Mutating an antibody Fv against a bacterial NifU family protein

The binder covers an acidic surface of a bacterial NifU family protein: a helix near the N-terminus, the loop leading into it, and neighbouring loops that add a few nonpolar footholds.

Target sequence: MRLFRRRPDPEPLDELSESVKAAVDSIGPYARSHGGAIEFVSVEGRIARVRLKGACKGCPMSDITLRLALEKEMKNRELPIDKVEAV

Starting antibody: VH: QVQLVQSGAEVKKPGASVKVSCKASGYISPSAFIHWVRQAPGQGLEWIGKIHLKSGRTHFNQKFEDRATLTVDRSTSTVYMELSSLRSEDTAVYYCAKLFLAADNYWGQGTTVTVSS VL: DIQMTQSPSSLSASVGDRVTITCRTSGNIYNYLAWYQQKPGKAPKLLIYNANKLEDAVPSRFSGSGSGTDYTLTISSLQPEDFATYYCQHDYRSPVTFGGGTKVEIK

Folding the sequences together gives this model.
């Protein structure tokens, strides 16, 4: 008899992850104006992980520029994140 | 400034349930969590669980997972903690708290719950 | 679960002494550590957050240090109003846990 019919509920996002997600979401319009998109994935230790989608052909935007913009945004918000990594 | 105001003291018999309220008296971000922590007489702080205000999602200390329920009423900015199947060892002061970044660290005044026959 | 071992469990000191309290964790908590002061009959009061950041209006004699799994609260010159119980707490991942506490008694 199977006693476990569904996977465990996902853990709620913690306060840090919610704040980092808000920072990621805040630069969404900037990414879209250059033909891209950015999504929050996770926080592990002091690293924020994001997914970069699309790229504007002929736009000067690069994933390095987008990650640096996000790192600046999180510093402005005083979040304890040392680095942004694309996954 | 934000205050977390809790309901008054409770006296309960073993096997009963208790429901403690925690009302925010100022703005709290919907992305915040409210935590519940208890302290038995002469003992340390014990985390019970937390609830995300926007989504209502919860996470619990495994010790309490079968007996604790957290809910939120967003219209009144009030969080509720219910603990069922009370035992004498559940006698404690129960705190609600917001526990993130200094600007957002607030504790309720505590609610004494006494469980006795 | 990340366990927190706080030491000493109690100490006795004179006004003016330098006091240190340590908190060791069973896994890296990446400086997601807070220190609280609690006086009898009161809710805990935040002193230090993110391991080393002083909460507003907390006297500068309080400081936090450490990283990884080893953290310290220091009171540089103990005052009569500093008798209390002190707790470390992490919120790196659930469950949130607290140290066992350190009772500081003033001689």
């Amino acid at each position: 008899m199977r006693l476990f019919r569904r996977r465990p509920d996902p853990e709620p996002l913690d306060e840090l992850s919610e704040s980092v997600k808000a920072a990621v979401d805040s630069i969404g319009p900037y990414a879209r104006s250059h033909g891209g998109a950015i999504e929050f994935v996770s926080v592990e230790g002091r690293i924020a992980r994001v997914r970069l989608k699309g790229a504007c052909k002929g736009c000067p935007m690069s994933d390095i520029t987008l990650r640096l913009a996000l790192e600046k945004e999180m510093k402005n918000r005083e979040l304890p994140i040392d680095k942004v990594e694309a996954v | 400034q934000v205050q977390l105001v809790q309901s008054g003291a409770e006296v309960k018999k073993p096997g009963a349930s208790v429901k403690v309220s925690c009302k925010a008296s100022g703005y709290i971000s919907p992305s915040a969590f409210i935590h519940w922590v208890r302290q038995a007489p002469g003992q340390g702080l014990e985390w019970i669980g937390k609830i995300h205000l926007k989504s209502g999602r919860t996470h619990f200390n495994q010790k309490f997972e079968d007996r604790a329920t957290l809910t939120v009423d967003r219209s009144t900015s009030t969080v509720y903690m219910e603990l069922s199947s009370l035992r004498s060892e559940d006698t404690a002061v129960y705190y609600c708290a917001k526990l993130f970044l200094a600007a957002d660290n607030y504790w309720g005044q505590g609610t004494t719950v006494t469980v006795s026959s | 679960d990340i366990q927190m071992t706080q030491s000493p469990s109690s100490l006795s000191a004179s006004v003016g002494d330098r006091v240190t309290i340590t908190c060791r964790t069973s896994g890296n908590i990446y400086n997601y550590l807070a220190w609280y002061q609690q006086k009898p009959g009161k809710a805990p009061k935040l002193l230090i957050y993110n391991a080393n950041k002083l909460e507003d209006a907390v006297p500068s004699r309080f400081s936090g240090s450490g990283s990884g799994t080893d953290y310290t609260l220091t009171i540089s010159s103990l005052q009569p109003e500093d008798f209390a119980t002190y707790y470390c707490q992490h919120d790196y991942r659930s469950p949130v846990t607290f140290g066992g506490g350190t009772k500081v008694e003033i001689k």

All structures and binding changes here come from a computational model that evaluates predicted interfaces, and none is measured. Antibody residues are marked VH or VL and numbered sequentially along each chain; unmarked residues belong to the target. Each trial mutates the parent sequence, meaning the best design so far, and is compared with it.

Trial 1. VH S31 lies at the edge of the interface, grazing E18. Is binding to the target preserved, improved, or reduced following VH S31Y?

Prediction: Reduced. The variant cannot be placed reliably on the target, so its contacts offer no explanation.

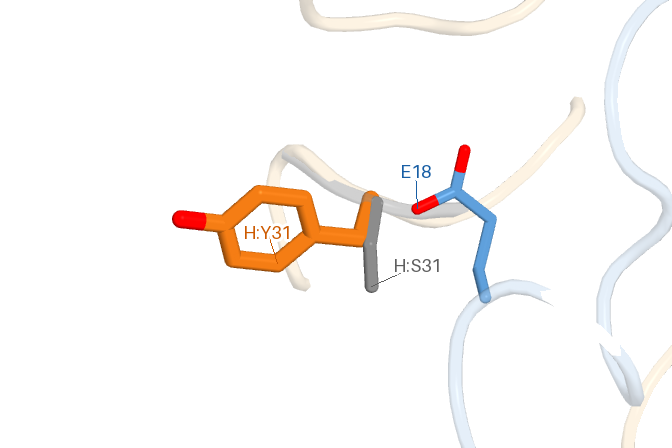
VH S31Y near E18, overlaid on the parent pose, with the old side chain gray, the new one orange and the target blue. Throughout, dashed lines are the polar contacts of just the one model drawn; the text follows the consensus of the predictions, so the two can differ.

Trial 2. VL D91, in CDR-L3, makes no lasting target contact. Judge the VL D91N variant: does binding drop?

Prediction: No, it climbs. VL N91 hydrogen-bonds to E15. A neutral amide can donate a hydrogen bond to a carboxylate that aspartate would repel, which probably explains the gain. This variant becomes the parent sequence.

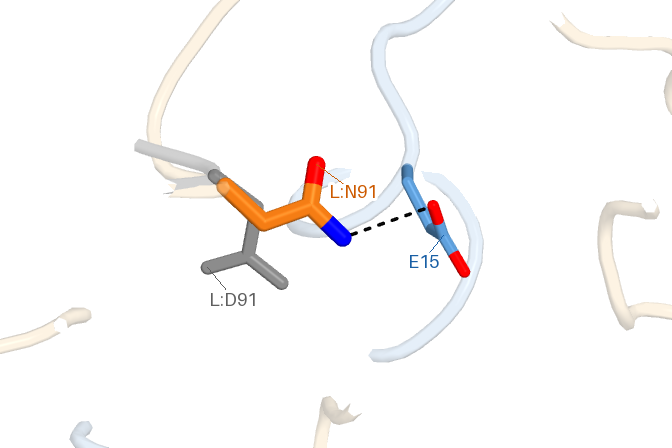
VL D91N beside E15, with the earlier binder overlaid on the new pose.

Trial 3. VL Y30 rests against G45 and R46, with a backbone hydrogen bond to R46, while VL N91 bonds to E15. Is binding gained or reduced with VL Y30Q/N91K?

Prediction: Sharply reduced. No dependable pose emerges. Losing the aromatic packing, the amide's hydrogen bond or both could be responsible.

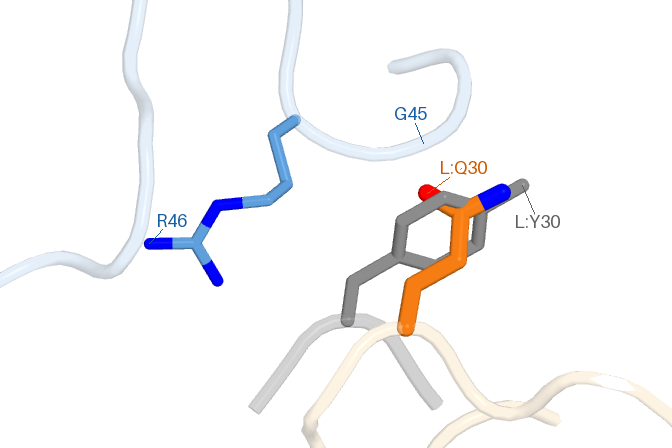
VL Y30Q with G45 and R46.

Trial 4. VH L99, in CDR-H3, has no consistent contact with the target. Is binding preserved, improved, or reduced following VH L99D?

Prediction: Reduced. The new carboxylate sits close to E15. Repulsion seems to outweigh the new backbone hydrogen bonds from VH F100 and VH L101 to E15, along with added packing on L16.

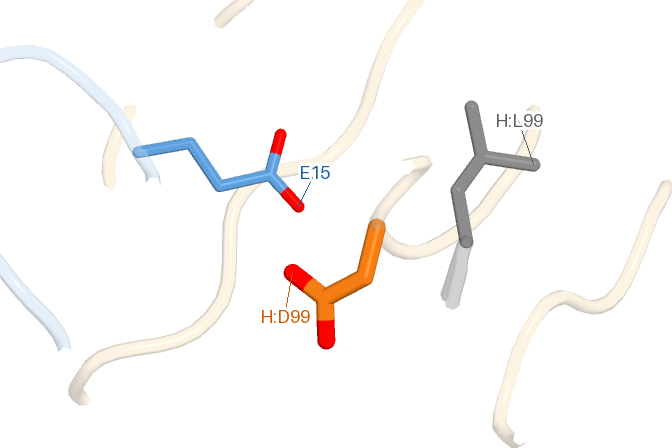
VH L99D with E15.

Trial 5. VL Y32 lies against L16 and P80, and VL N50 only brushes E78 and P80. Judge the VL Y32M/N50Q variant: does binding drop?

Prediction: No, it climbs substantially. VL M32 keeps both nonpolar contacts and VL Q50 hydrogen-bonds to the E78 backbone, although VL Y92 stops packing against G45. Flexible methionine may fit the patch well, and glutamine reaches farther than asparagine, but their contributions cannot be separated. Both enter the parent sequence.

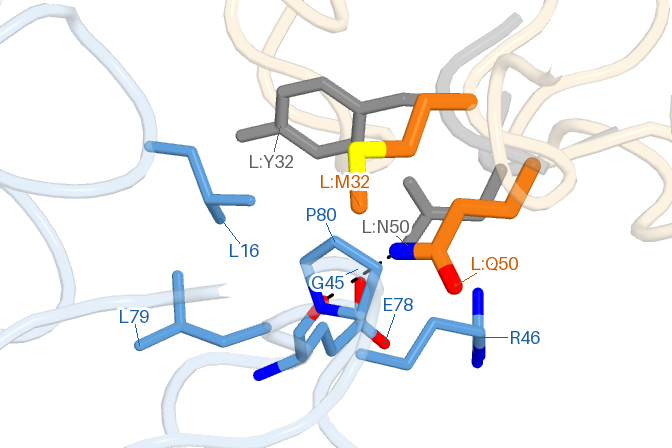
VL Y32M/N50Q among L16, G45, R46, E78, L79 and P80.

Trial 6. VL N91 donates a hydrogen bond to E15. Is binding gained or reduced with VL N91R?

Prediction: Reduced. Despite its complementary charge, arginine finds no stable partner. Contacts shift elsewhere: VH H52 gains a hydrogen bond to E18, while VL S94 loses one to D14. The position probably suits a compact donor better than a long one.

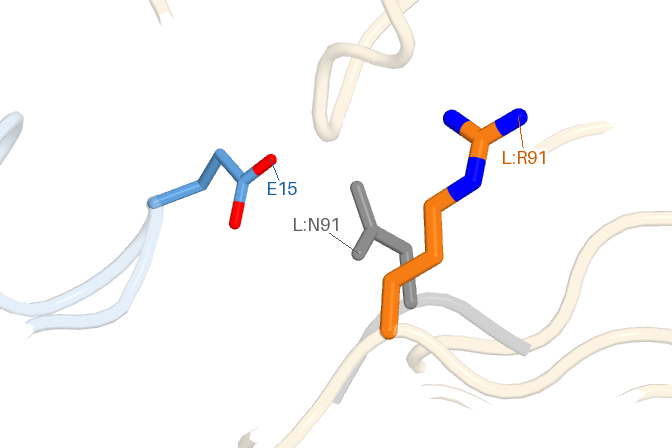
VL N91R with E15.

Trial 7. VL N31, in CDR-L1, makes only glancing contact with R46. Is binding preserved, improved, or reduced following VL N31E?

Prediction: Essentially preserved. VL E31 forms a salt bridge with R46, and VL Y49 gains contact with E78. The cost of stripping water from the charges may cancel their attraction. The parent sequence keeps VL N31.

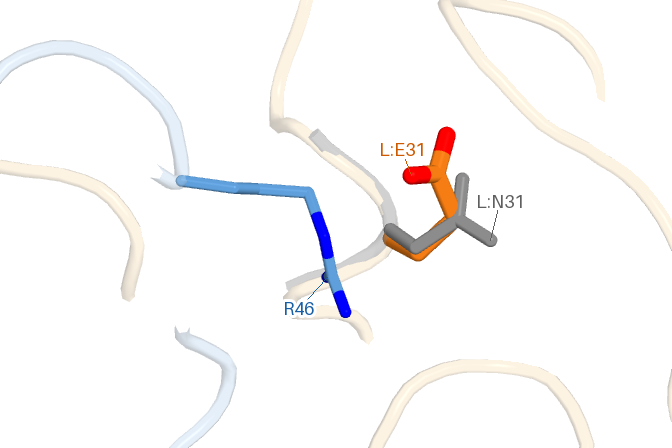
VL N31E with R46.

Trial 8. VH F33 covers D14, E15 and E18, and VL N91 bonds to E15. Judge the VH F33L/VL N91G variant: does binding drop?

Prediction: Yes, it drops. Leucine retains the ring's partners and adds L13, but glycine has no side chain to offer E15. VH K50 also trades its salt bridges with D14 and E15 for contacts with L13. A looser hold on E15 is a plausible cause, though neither mutation is tested alone.

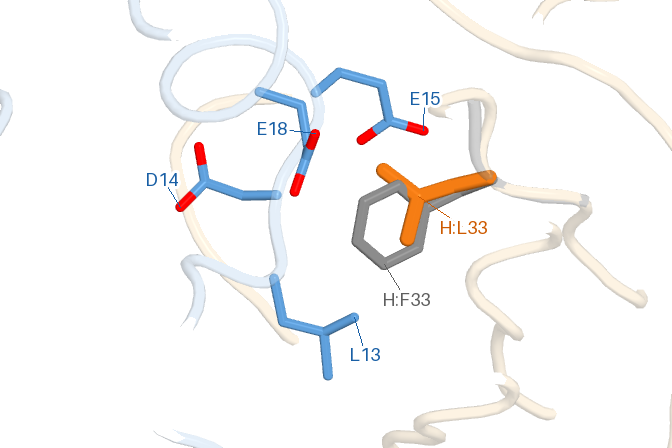
VH F33L with L13, D14, E15 and E18, the earlier binder overlaid on the new pose.

Trial 9. VH F100 presses against E15, S19 and L79, and VL Y92 hydrogen-bonds to the G45 backbone. Is binding gained or reduced with VH F100N/VL Y92S?

Prediction: Greatly reduced. VH N100 merely skims E15, and VL S92 hardly reaches D14. VH K50, VH H59 and VL S94 also lose contacts with D14, suggesting that removing the two rings unsettles the wider interface.

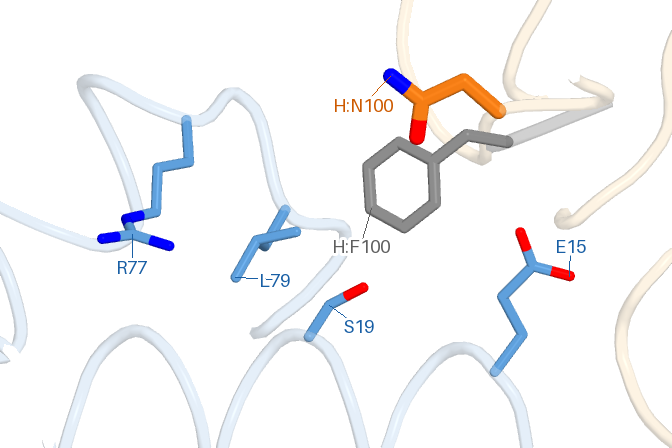
VH F100N with E15, S19, R77 and L79.

Trial 10. VL Q50 and VL Y92 bond to the backbones of E78 and G45, respectively. Is binding preserved, improved, or reduced following VL Q50F/Y92Q?

Prediction: Much reduced. Both hydrogen bonds disappear, as do the VH K50 salt bridges. VL F50 leans on P80, but this packing apparently cannot replace the polar contacts.

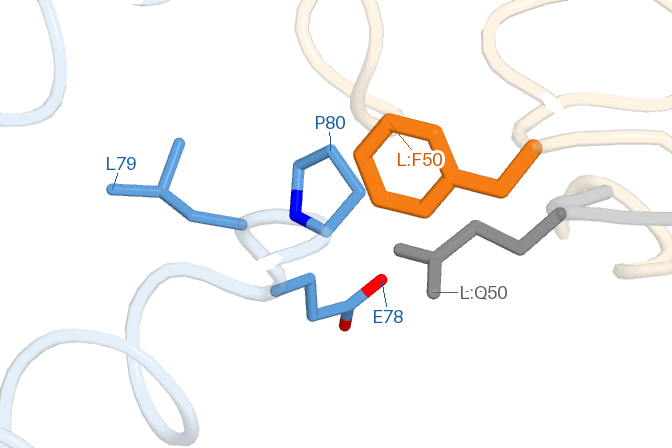
VL Q50F with E78, L79 and P80.

Trial 11. VL Y30 lies over G45 and R46, and VL Y92 bonds to the G45 backbone. Judge the VL Y30F/Y92T variant: does binding drop?

Prediction: Yes, steeply. VL F30 keeps the old contacts, whereas VL T92 loses G45, and neighbouring contacts with D14 fall away. Every replacement of VL Y92 so far accompanies a large predicted loss, which implicates its long reach to G45, although another mutation is always present.

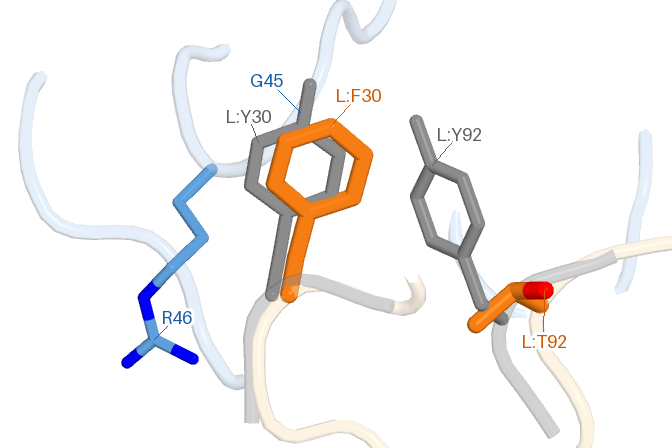
VL Y30F/Y92T with G45 and R46.

Trial 12. In CDR-H3, VH L101 touches P80 and VH A103 just reaches E78. Is binding gained or reduced with VH L101V/A103R?

Prediction: Reduced. Valine contacts L16 and P80, and arginine forms a salt bridge with E78. However, VL N91 loses its bond to E15, and VH K50 and VH H59 release D14. The local gains seem to cost more elsewhere.

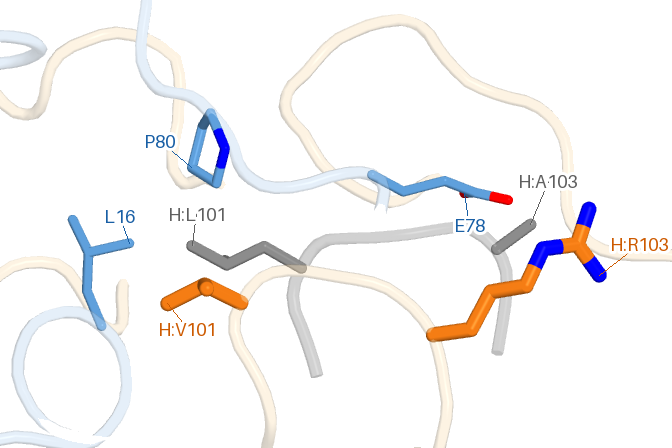
VH L101V/A103R with L16, E78 and P80.

Trial 13. VH L99 now grazes E15, and VL S94 hydrogen-bonds to D14 through both backbone and side chain. Is binding preserved, improved, or reduced following VH L99M/VL S94R?

Prediction: Reduced. Methionine makes no lasting contact, and arginine pairs with E11 instead of D14, which also loses VH K50 and VH H59. The small serine probably fits this loop better.

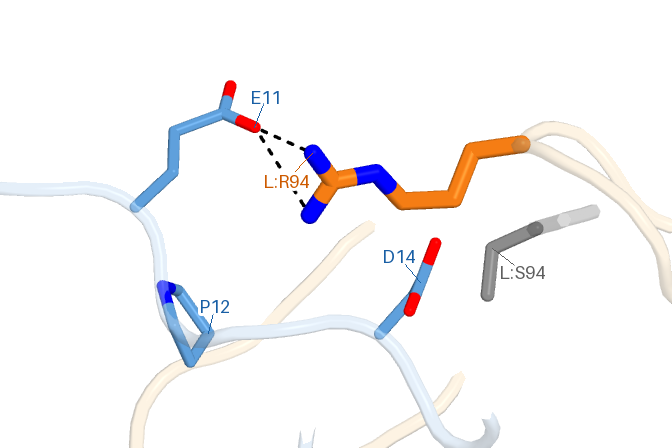
VL S94R with E11, P12 and D14.

Trial 14. VH R57 rests on P12 and forms a salt bridge with E18, while VL Q50 bonds to the E78 backbone. Judge the VH R57I/VL Q50L variant: does binding drop?

Prediction: Yes, by a wide margin. Isoleucine loses touch with the target, and leucine only packs against P80. Neither side chain can make the former polar contacts, a likely reason for the loss.

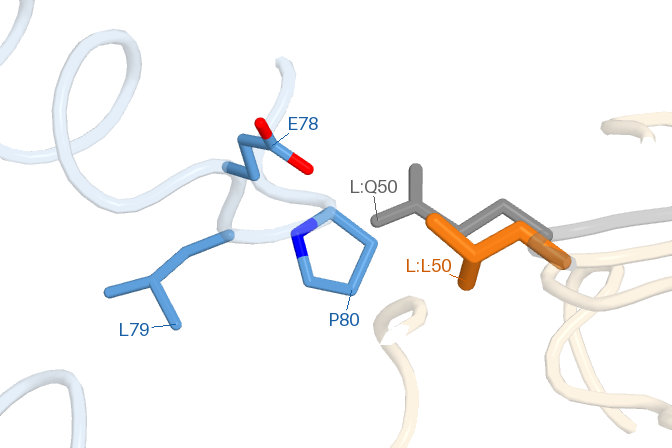
VL Q50L with E78, L79 and P80.

Trial 15. VH S31 now brushes A22, and VH F100 sits against E15, S19 and L79. Is binding gained or reduced with VH S31Y/F100G?

Prediction: Gained. VH Y31 lies along the helix over E18, K21, A22 and D25, hydrogen-bonding to D25, while VH G100 scarcely meets E15. VH F33, VH K50 and VH H52 engage L13, and the VH K50 salt bridges are lost. VH S31Y alone lowers predicted binding in trial 1, so removing the VH F100 ring may let the binder settle in a way that accommodates tyrosine. The intervening VL mutations could also matter. Both mutations are kept.

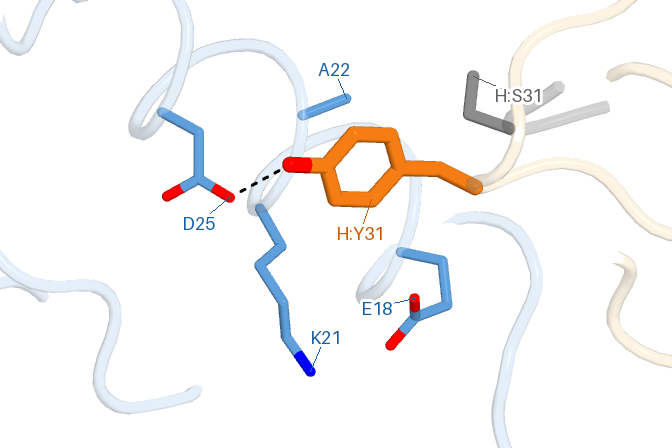
VH S31Y with E18, K21, A22 and D25.

The best design combines VH S31Y/F100G with VL Y32M/N50Q/D91N. Its interface is modelled with confidence, and it is predicted to bind far better than the starting antibody.

Final sequence: VH: QVQLVQSGAEVKKPGASVKVSCKASGYISPYAFIHWVRQAPGQGLEWIGKIHLKSGRTHFNQKFEDRATLTVDRSTSTVYMELSSLRSEDTAVYYCAKLGLAADNYWGQGTTVTVSS VL: DIQMTQSPSSLSASVGDRVTITCRTSGNIYNMLAWYQQKPGKAPKLLIYQANKLEDAVPSRFSGSGSGTDYTLTISSLQPEDFATYYCQHNYRSPVTFGGGTKVEIK

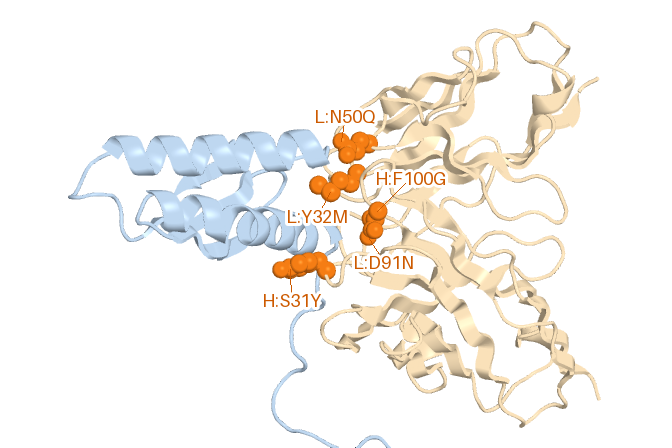
The final complex, with the target pale blue, the binder pale orange and side chains that differ from the start as orange spheres.

On this acidic surface, the predictions favor well-placed hydrogen-bond donors over added positive charge. These include VH H35 and a compact amide at VL 91 for E15, glutamine at VL 50 for the E78 backbone, and VH K50 and VH R57 for the backbone of the loop before the helix. They also favor aromatic rings at VH 33 over the start of the helix and at VL 30 over G45 and R46, with nonpolar VL M32 and VH L101 against L16 and P80. Tyrosine at VH 31 extends the interface to D25, but is favored only in the design that also has VH G100 and the VL mutations.

The predictions argue against carboxylates near E15 at VL 91 or VH 99, and against long basic side chains at VL 91. Paired mutations suggest keeping VL Y92 and VL S94, though neither is a main contact in the final pose, and avoiding purely nonpolar residues at VL 50. A new salt bridge is not enough to raise predicted binding, so each one must be weighed against the contacts it displaces.